The target was the copper chaperone CopZ from an unclassified Desulfotomaculum.

Target sequence: MAGQQTISLKVSGMSSMHCRAAVQDALTGIAGVKFAEVNLDQGKATVVFDPEVATVDKMREAIKQSGFEVV

Starting antibody Fv, numbered sequentially along each chain: VH: QVQLVESGGGLVQPGRSLRLSCAASGFTFSRNTMHWVRQVPGKGLEWVSGITQNGYQTVYADFVKGRFTIARDNAKNSLFLQMNSLRAEDTALYYCAKRIRYYGRIPLESPVWGQGTTVTVSS VL: AIQMTQSPSSLSASVGDRVTITCRTSQTIDSLLNWYQQKPGKAPKLLIYDASHLQSGVPSRFSGSGYGTDFTLTISSLQPEDFATYFCQQVYNNIIAFGQGTKVEIK

The two are predicted to dock like this:
């Protein structure tokens, strides 16, 4: 009974490829995240995840610990 | 001591399969994306495939897409490359590698390369 | 995918010469570019990360510069042990790109 959801997170503060890379790594390191793609120009992260394992709050926390905010 | 050790290379006929393994030690394997990179003797480095920390997202170079499968087992600190439908042009030294990892602009983890395992595809 | 082009493909130089190798990318990568040295029969060794930062244990005669799409590796005074092939590398998402390499031969 695999769950799968897609969410788009608006991430403020990403101004460089380093920022994008940090957010990318933070998201793909979360258990239950199946796919993450960070778009620097749009300030967005698209995440596919298993909602029984990963939560949006964990994504927000991981992004915050990288120095950025989910708006 | 940080180390990557590849194994599973050998001589095989075209159309056959091989499975490469890479044993990791001395660093937190599960926090790192992992990669296979190959090098034809006398030629440059070619990235083959990468896999995310949790193993769900995989990416492949166009020249191997559909033939190779990357996988990892974080409980065993192991990376794998299943190579099917091998061709003569797949003959190379195959490296297991982790890339440099940053926090902002600060390097958290240096890159690590194995010594490589040789795959020879010939009649 | 981001393409990386190194120049020159090869060069010959004398001990003591200043050597410059360039890498050009097809898209801006800010400063997310690394330089590797590879000697025959050995795995690649990181020299420079983040365009200009010297990796621990690398001699100070190596330096890097650049931002955006144009990057340079400089060896200020070539030594006999610098005979090697040099590669630029960048990472975008989970894809690694390498330049085609520059072979440096000692005259």
């Amino acid at each position: 009974m695999a769950g799968q959801q897609t969410i788009s997170l608006k991430v403020s503060g990403m101004s460089s490829m380093h920022c994008r890379a940090a957010v990318q790594d933070a998201l793909t390191g979360i258990a239950g995240v199946k796919f993450a793609e960070v778009n620097l120009d749009q300030g967005k992260a698209t995440v596919v995840f298993d909602p029984e394992v990963a939560t949006v709050d964990k994504m927000r926390e991981a992004i915050k610990q990288s120095g950025f905010e989910v708006v | 001591q940080v180390q990557l050790v590849e194994s599973g290379g050998g001589l095989v006929q075209p159309g056959r399969s091989l499975r490469l393994s890479c044993a990791a030690s001395g660093f937190t394997f599960s926090r790192n994306t992992m990669h296979w990179v190959r090098q034809v003797p006398g030629k440059g480095l070619e990235w083959v495939s990468g896999i995310t920390q949790n193993g769900y997202q995989t990416v492949y170079a166009d020249f191997v897409k559909g033939r190779f499968t990357i996988a990892r087992d974080n409980a065993k600190n192991s990376l794998f490359l299943q190579m099917n439908s091998l061709r003569a042009e797949d003959t190379a030294l195959y490296y297991c590698a982790k890339r440099i990892r940053y926090y902002g602009r600060i390097p958290l983890e240096s890159p690590v390369w194995g010594q490589g395992t040789t795959v020879t595809v010939s009649s | 995918a981001i393409q990386m082009t190194q120049s020159p493909s090869s060069l010959s130089a004398s001990v003591g010469d200043r050597v410059t190798i360039t890498c050009r990318t097809s898209q801006t990568i800010d400063s997310l570019l690394n330089w590797y040295q590879q000697k025959p029969g050995k795995a690649p060794k990181l020299l420079i990360y983040d365009a200009s930062h010297l990796q621990s244990g690398v001699p100070s005669r190596f330096s890097g510069s650049g931002y955006g799409t144009d990057f340079t590796l400089t060896i200020s005074s070539l030594q006999p042990e610098d005979f090697a092939t040099y590669f630029c590398q960048q990472v975008y998402n989970n894809i690694i790109a390498f330049g085609q390499g520059t072979k440096v031969e000692i005259k």

Every structure and every verdict on binding here was computed, not measured.

The light-chain p.Asp30Glu swap was predicted to help binding relative to the starting design. In CDR-L1, Asp30 had rested against target Met17 and hydrogen-bonded to its backbone. Glutamate kept both contacts and also reached target Ser16, so the extra methylene probably improved the fit while preserving the charge. This mutant became the template, the best design so far and the base for further swaps.

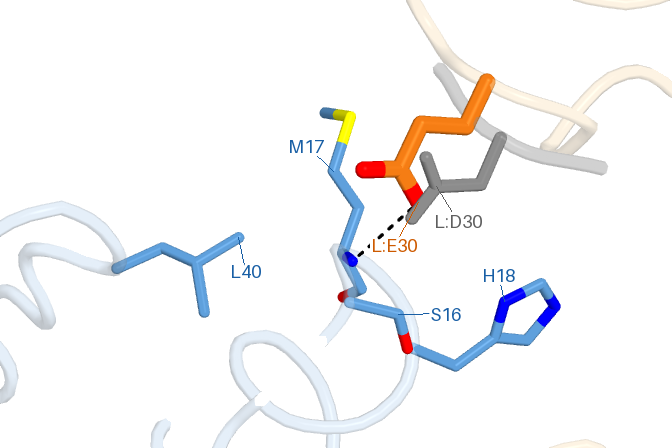
Light-chain p.Asp30Glu beside target Ser16, Met17, His18 and Leu40, with the old side chain in gray, the new one in orange and target residues in blue. These views use one predicted model apiece and draw its polar contacts as dashes; the discussion ignores those that don't recur across predictions.

With light-chain p.Ile29Thr, the complex was expected to form less readily than with the template. Both side chains only grazed target Met17 from CDR-L1, and heavy-chain Tyr103 even gained a contact with target Gln65, so the contacts did not explain the decline. The smaller, more polar threonine may have supported the loop less well. The swap was dropped.

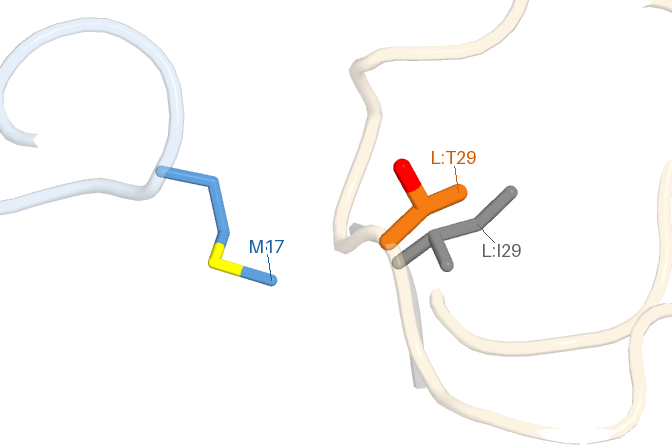
Light-chain p.Ile29Thr, shown with target Met17.

Heavy-chain p.Tyr103Asn sent predicted binding far down against the template. The tyrosine, in CDR-H3, had lain against target Ser66. The mutant could not be placed reliably on the target, leaving its contacts unknown, but a short amide plausibly lacked the reach and broad surface of the aromatic ring. The template kept its tyrosine.

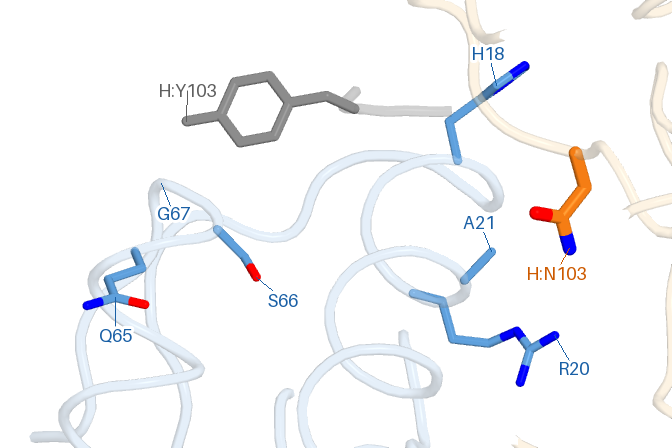
Heavy-chain p.Tyr103Asn laid onto the template's pose, among target His18, Arg20, Ala21, Gln65, Ser66 and Gly67.

All told, the heavy-chain p.Tyr102Glu mutant was modelled as binding far more weakly than the template. This neighbouring CDR-H3 tyrosine had packed against target His18, and no trustworthy arrangement of the complex emerged with glutamate. An aromatic ring offers histidine a flat face, whereas a carboxylate is costly to remove from water, which may account for the loss. The swap was not kept.

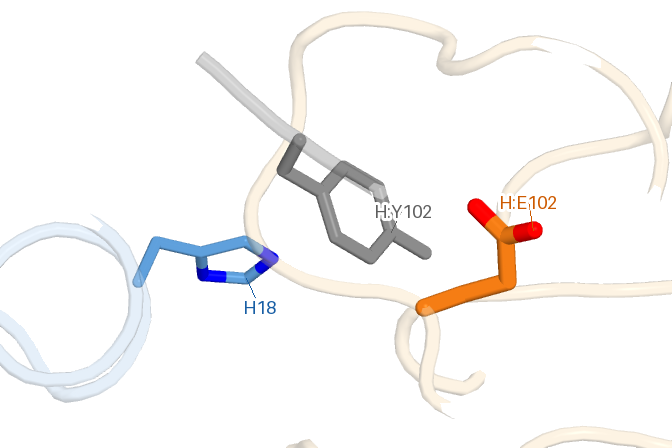
Heavy-chain p.Tyr102Glu overlaid on the template's pose, next to target His18.

Taken alone, the light-chain p.Tyr92Glu mutant might well have bound as tightly as the template, going by the prediction. In CDR-L3, Tyr92 had leaned on target Met17 and Arg20. Glutamate exchanged that packing for a salt bridge with Arg20, while light-chain Asn93 lost its hydrogen bond to the same arginine. The gain and the losses apparently cancelled, and the template stayed as it was.

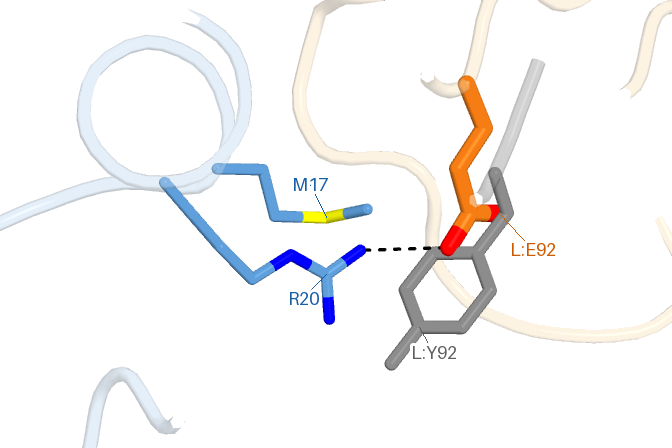
Light-chain p.Tyr92Glu with target Met17 and Arg20.

The light-chain p.Glu30Asn swap was predicted to hurt binding severely. The template's glutamate had contacted target Ser16 and Met17 and hydrogen-bonded to the Met17 backbone, whereas the mutant's position on the target was uncertain. Length alone seemed an unlikely cause, since the similarly sized aspartate had made that hydrogen bond in the starting design. The three residues together suggested a preference for a carboxylate, ideally on the longer side chain. Glutamate was retained.

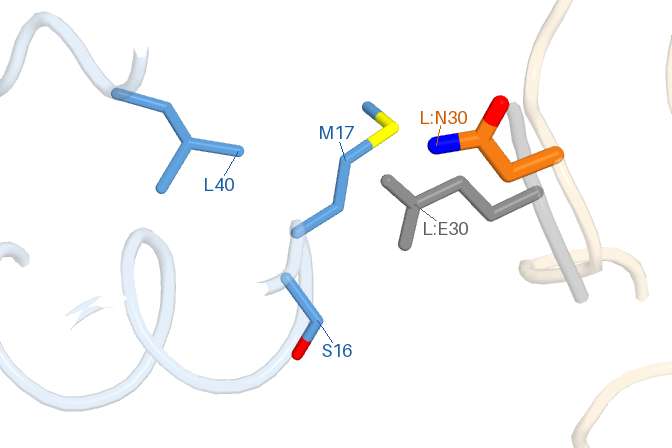
Light-chain p.Glu30Asn laid onto the template's pose, near target Ser16, Met17 and Leu40.

After heavy-chain p.Gly104Phe, the complex was expected to form about as readily as before. The CDR-H3 glycine had only brushed target His18 and Ala22, while phenylalanine settled against target Phe68. There was evidently room for a ring, but its benefit may have been offset by the loss of glycine's backbone freedom. The template kept glycine.

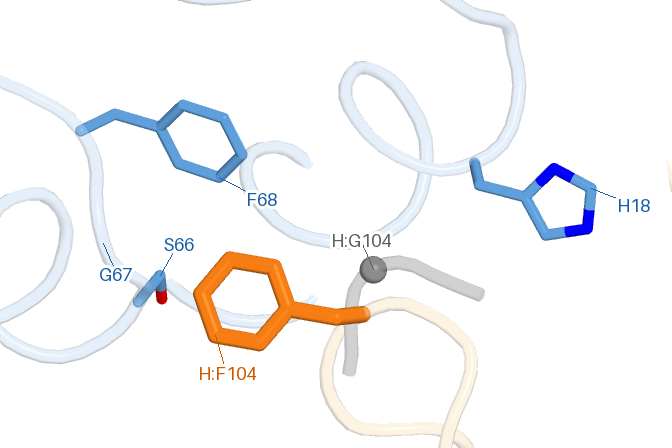
Heavy-chain p.Gly104Phe with target His18, Ser66, Gly67 and Phe68.

Heavy-chain p.Tyr56Glu and p.Arg105His, made together with light-chain p.Tyr92Asn, moved predicted binding up against the template. In CDR-H2, Glu56 preserved the tyrosine's packing against target Lys34 and added a salt bridge to it. In CDR-H3, His105 made only marginal contact with target His18, where arginine had packed. In CDR-L3, Asn92 gave up the tyrosine's packing against target Met17 and Arg20 for a hydrogen bond to Arg20. Light-chain Asn93 meanwhile lost its own bond to Arg20 and came to rest on target Gln24.

Pairing an acid with the lysine was a plausible source of the gain, but none of these swaps was tried separately, so none could be given the credit. All three were carried into the new template.

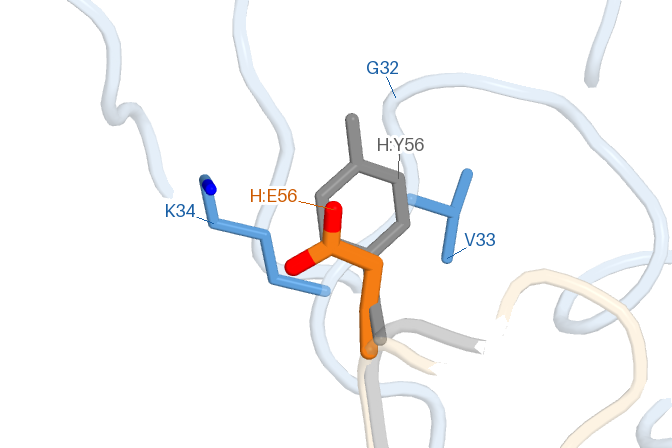
Heavy-chain p.Tyr56Glu beside target Gly32, Val33 and Lys34.

Overall, the heavy-chain p.Gln53Phe mutant was computed to bind much more weakly than that template. From CDR-H2, Gln53 had hydrogen-bonded to target Thr28 and the backbone of Asp25, while fitting against Thr28 and Gly29. The mutant yielded no dependable model of the complex. A phenyl ring cannot make those hydrogen bonds, and it may also have been too bulky so close to the target helix. Glutamine stayed.

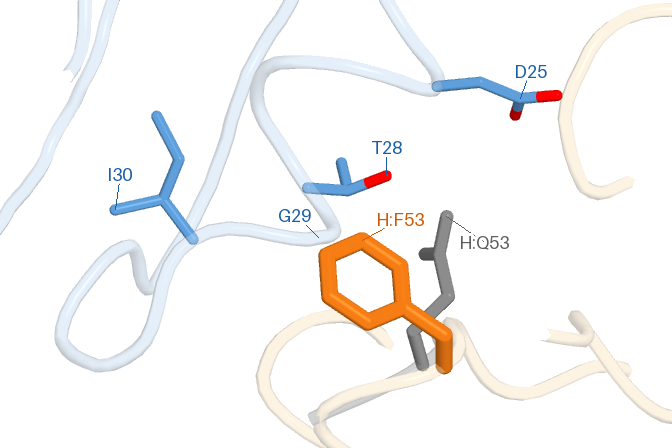
Heavy-chain p.Gln53Phe overlaid on the template's pose, with target Asp25, Thr28, Gly29 and Ile30.

On its own, heavy-chain p.Asn32His gave a mutant predicted to bind more tightly than the template. Neither residue at this CDR-H1 position held a steady contact with the target, and the differences appeared elsewhere. Heavy-chain Tyr103 left target Ser66 to lie against His18 and Ala22, and the backbone of heavy-chain Gly104 gained a hydrogen bond to target His18. Heavy-chain Asn54 lost its bond to the backbone of target Thr28. The histidine probably acted indirectly, by changing how CDR-H3 sat against the helix. This mutant became the template.

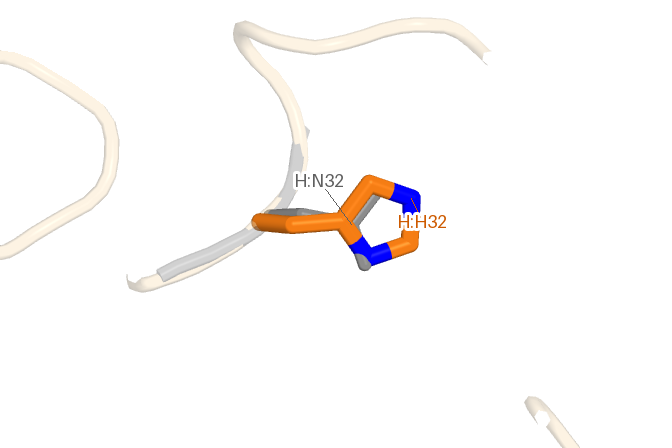
Heavy-chain p.Asn32His, with no target residue close enough to be drawn.

The light-chain p.Thr28Pro swap was predicted to be neutral for binding. Threonine and proline alike only skimmed target Met17. This CDR-L1 position seemed to contribute little to the interface and to tolerate proline's restricted backbone. The swap was not carried forward.

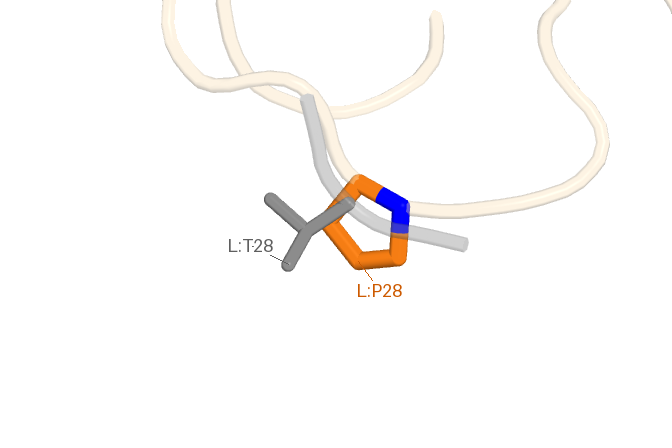
Light-chain p.Thr28Pro, with no target residue near enough to appear.

With light-chain p.Asp50His, the complex was expected to form far less readily than with the template. The CDR-L2 aspartate had hydrogen-bonded to target His18, and the mutant's binding geometry could not be established. A carboxylate is a good acceptor for a histidine NH, and a second, bulkier imidazole probably could not reproduce that pairing. Aspartate was kept.

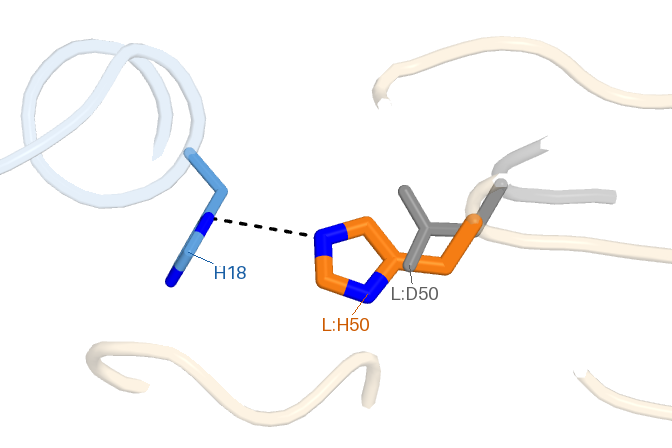
Light-chain p.Asp50His next to target His18.

Heavy-chain p.Asn54Ser brought computed binding sharply down from the template's level. In CDR-H2, Asn54 had hydrogen-bonded to the backbone of target Ile30 and Val33, in the loop following the helix. Serine made neither bond and had only glancing contact with target Thr28 and Val33. Although polar, it was probably too short, and its hydroxyl could not stand in for an amide's separate donor and acceptor. The swap was discarded.

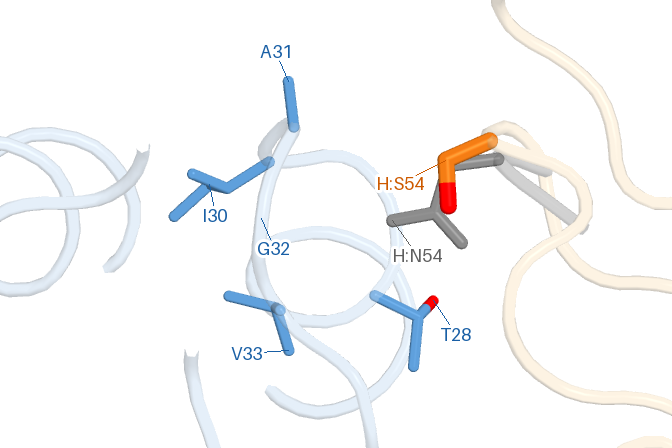
Heavy-chain p.Asn54Ser with target Thr28, Ile30, Ala31, Gly32 and Val33.

All told, the heavy-chain p.Arg99Ile mutant was modelled as a far weaker binder than the template. The CDR-H3 arginine had formed a salt bridge with target Asp25, whereas isoleucine found no lasting contact. The hydrogen bond between the heavy-chain Gly104 backbone and target His18 also disappeared. Removing the long, positive side chain thus cost a charge pair and may have unsettled the rest of the loop. Arginine remained.

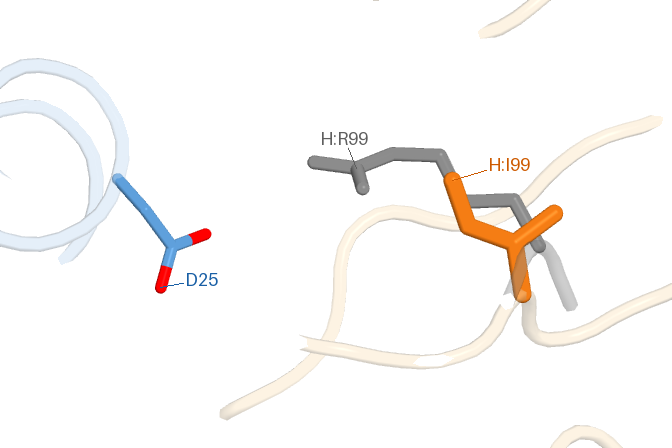
Heavy-chain p.Arg99Ile beside target Asp25.

Taken together, heavy-chain p.Gln57Arg and p.Arg99His with light-chain p.Leu32Ser gave a mutant predicted to bind far less tightly than the template. Heavy-chain Gln57, in CDR-H2, had lain against target Phe35 and hydrogen-bonded to the backbone of Ala36. Heavy-chain Arg99 had paired with target Asp25, and light-chain Leu32, in CDR-L1, had packed against target Met17 and His18. The mutant's placement was too uncertain to reveal new contacts.

Histidine is shorter than arginine and mostly uncharged, so losing the salt bridge would have been consistent with the isoleucine result. However, serine also offered less nonpolar surface than leucine, and arginine might not have reproduced glutamine's backbone bond. The loss could not be assigned to any one swap, and none was kept.

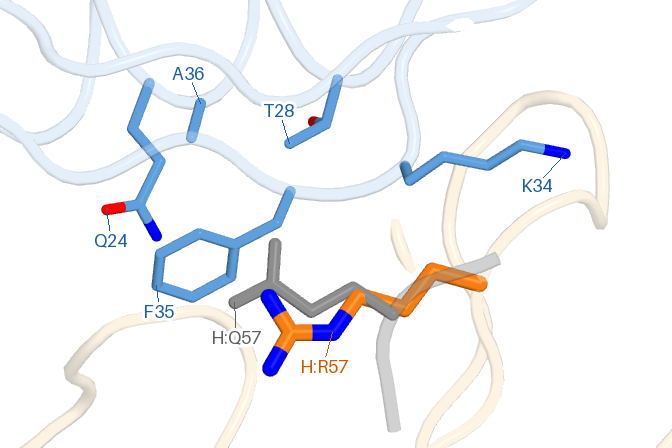
Heavy-chain p.Gln57Arg with target Gln24, Thr28, Lys34, Phe35 and Ala36.

The combination of heavy-chain p.Arg99Gly and p.Tyr103Met with light-chain p.Thr28Tyr was predicted to hurt binding greatly. In the template, heavy-chain Arg99 had bridged to target Asp25, heavy-chain Tyr103 had rested on target His18, Cys19 and Ala22, and light-chain Thr28 had scarcely reached target Met17. No reliable complex was obtained for the mutant. Glycine removed the charge and methionine replaced a rigid ring with a flexible chain, both at positions where single swaps had already fared badly. That made them likelier causes than the peripheral light-chain swap, though their effects were not separated. The template was unchanged.

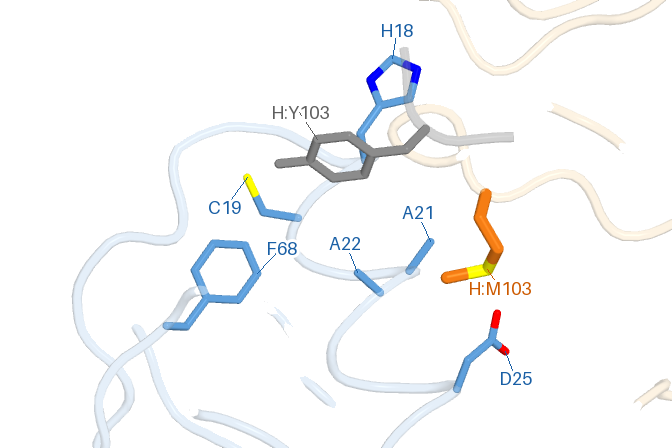
Heavy-chain p.Tyr103Met laid onto the template's pose, among target His18, Cys19, Ala21, Ala22, Asp25 and Phe68.

The best design overall carried heavy-chain p.Asn32His, p.Tyr56Glu and p.Arg105His with light-chain p.Asp30Glu and p.Tyr92Asn. It was predicted to bind far better than the starting design, and its interface was modelled with moderate confidence.

Final sequence: VH: QVQLVESGGGLVQPGRSLRLSCAASGFTFSRHTMHWVRQVPGKGLEWVSGITQNGEQTVYADFVKGRFTIARDNAKNSLFLQMNSLRAEDTALYYCAKRIRYYGHIPLESPVWGQGTTVTVSS VL: AIQMTQSPSSLSASVGDRVTITCRTSQTIESLLNWYQQKPGKAPKLLIYDASHLQSGVPSRFSGSGYGTDFTLTISSLQPEDFATYFCQQVNNNIIAFGQGTKVEIK

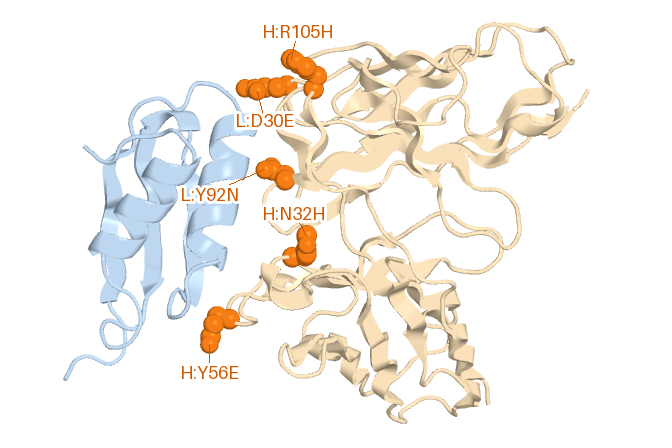
The whole final complex, with the target in pale blue, the binder in pale orange and the side chains that differ from the start as orange spheres.

The predictions favored a binder that met CopZ's charged residues with opposite charges and its exposed backbone with amides. On the heavy chain, that meant arginine at 99, which shared target Asp25 with Arg101 in the final model, and Gln53 and Asn54 for hydrogen bonds along the target stretch from Asp25 to Val33. Heavy-chain Gln57 extended that pattern to target Ala36. Heavy-chain Glu56 opposite target Lys34 and light-chain Asn92 opposite target Arg20 were favored as part of a set with heavy-chain His105.

Around target Ser16 to Ala22, the predictions favored a long acidic side chain at light-chain 30, aspartate at light-chain 50 and aromatic rings at heavy-chain 102 and 103, with light-chain Leu32 supplying nonpolar packing. Histidine at heavy-chain 32 was also preferred, apparently for its influence on CDR-H3.

The swaps to avoid were those that removed the charge at heavy-chain 99 or light-chain 30 or 50, replaced the amide at heavy-chain 53 with a ring or at 54 with a shorter side chain, or traded those CDR-H3 tyrosines for smaller polar residues. Light-chain 29 did better as isoleucine than as threonine despite making little contact. A new contact was not enough by itself, as neither phenylalanine at heavy-chain 104 nor glutamate at light-chain 92 improved predicted binding.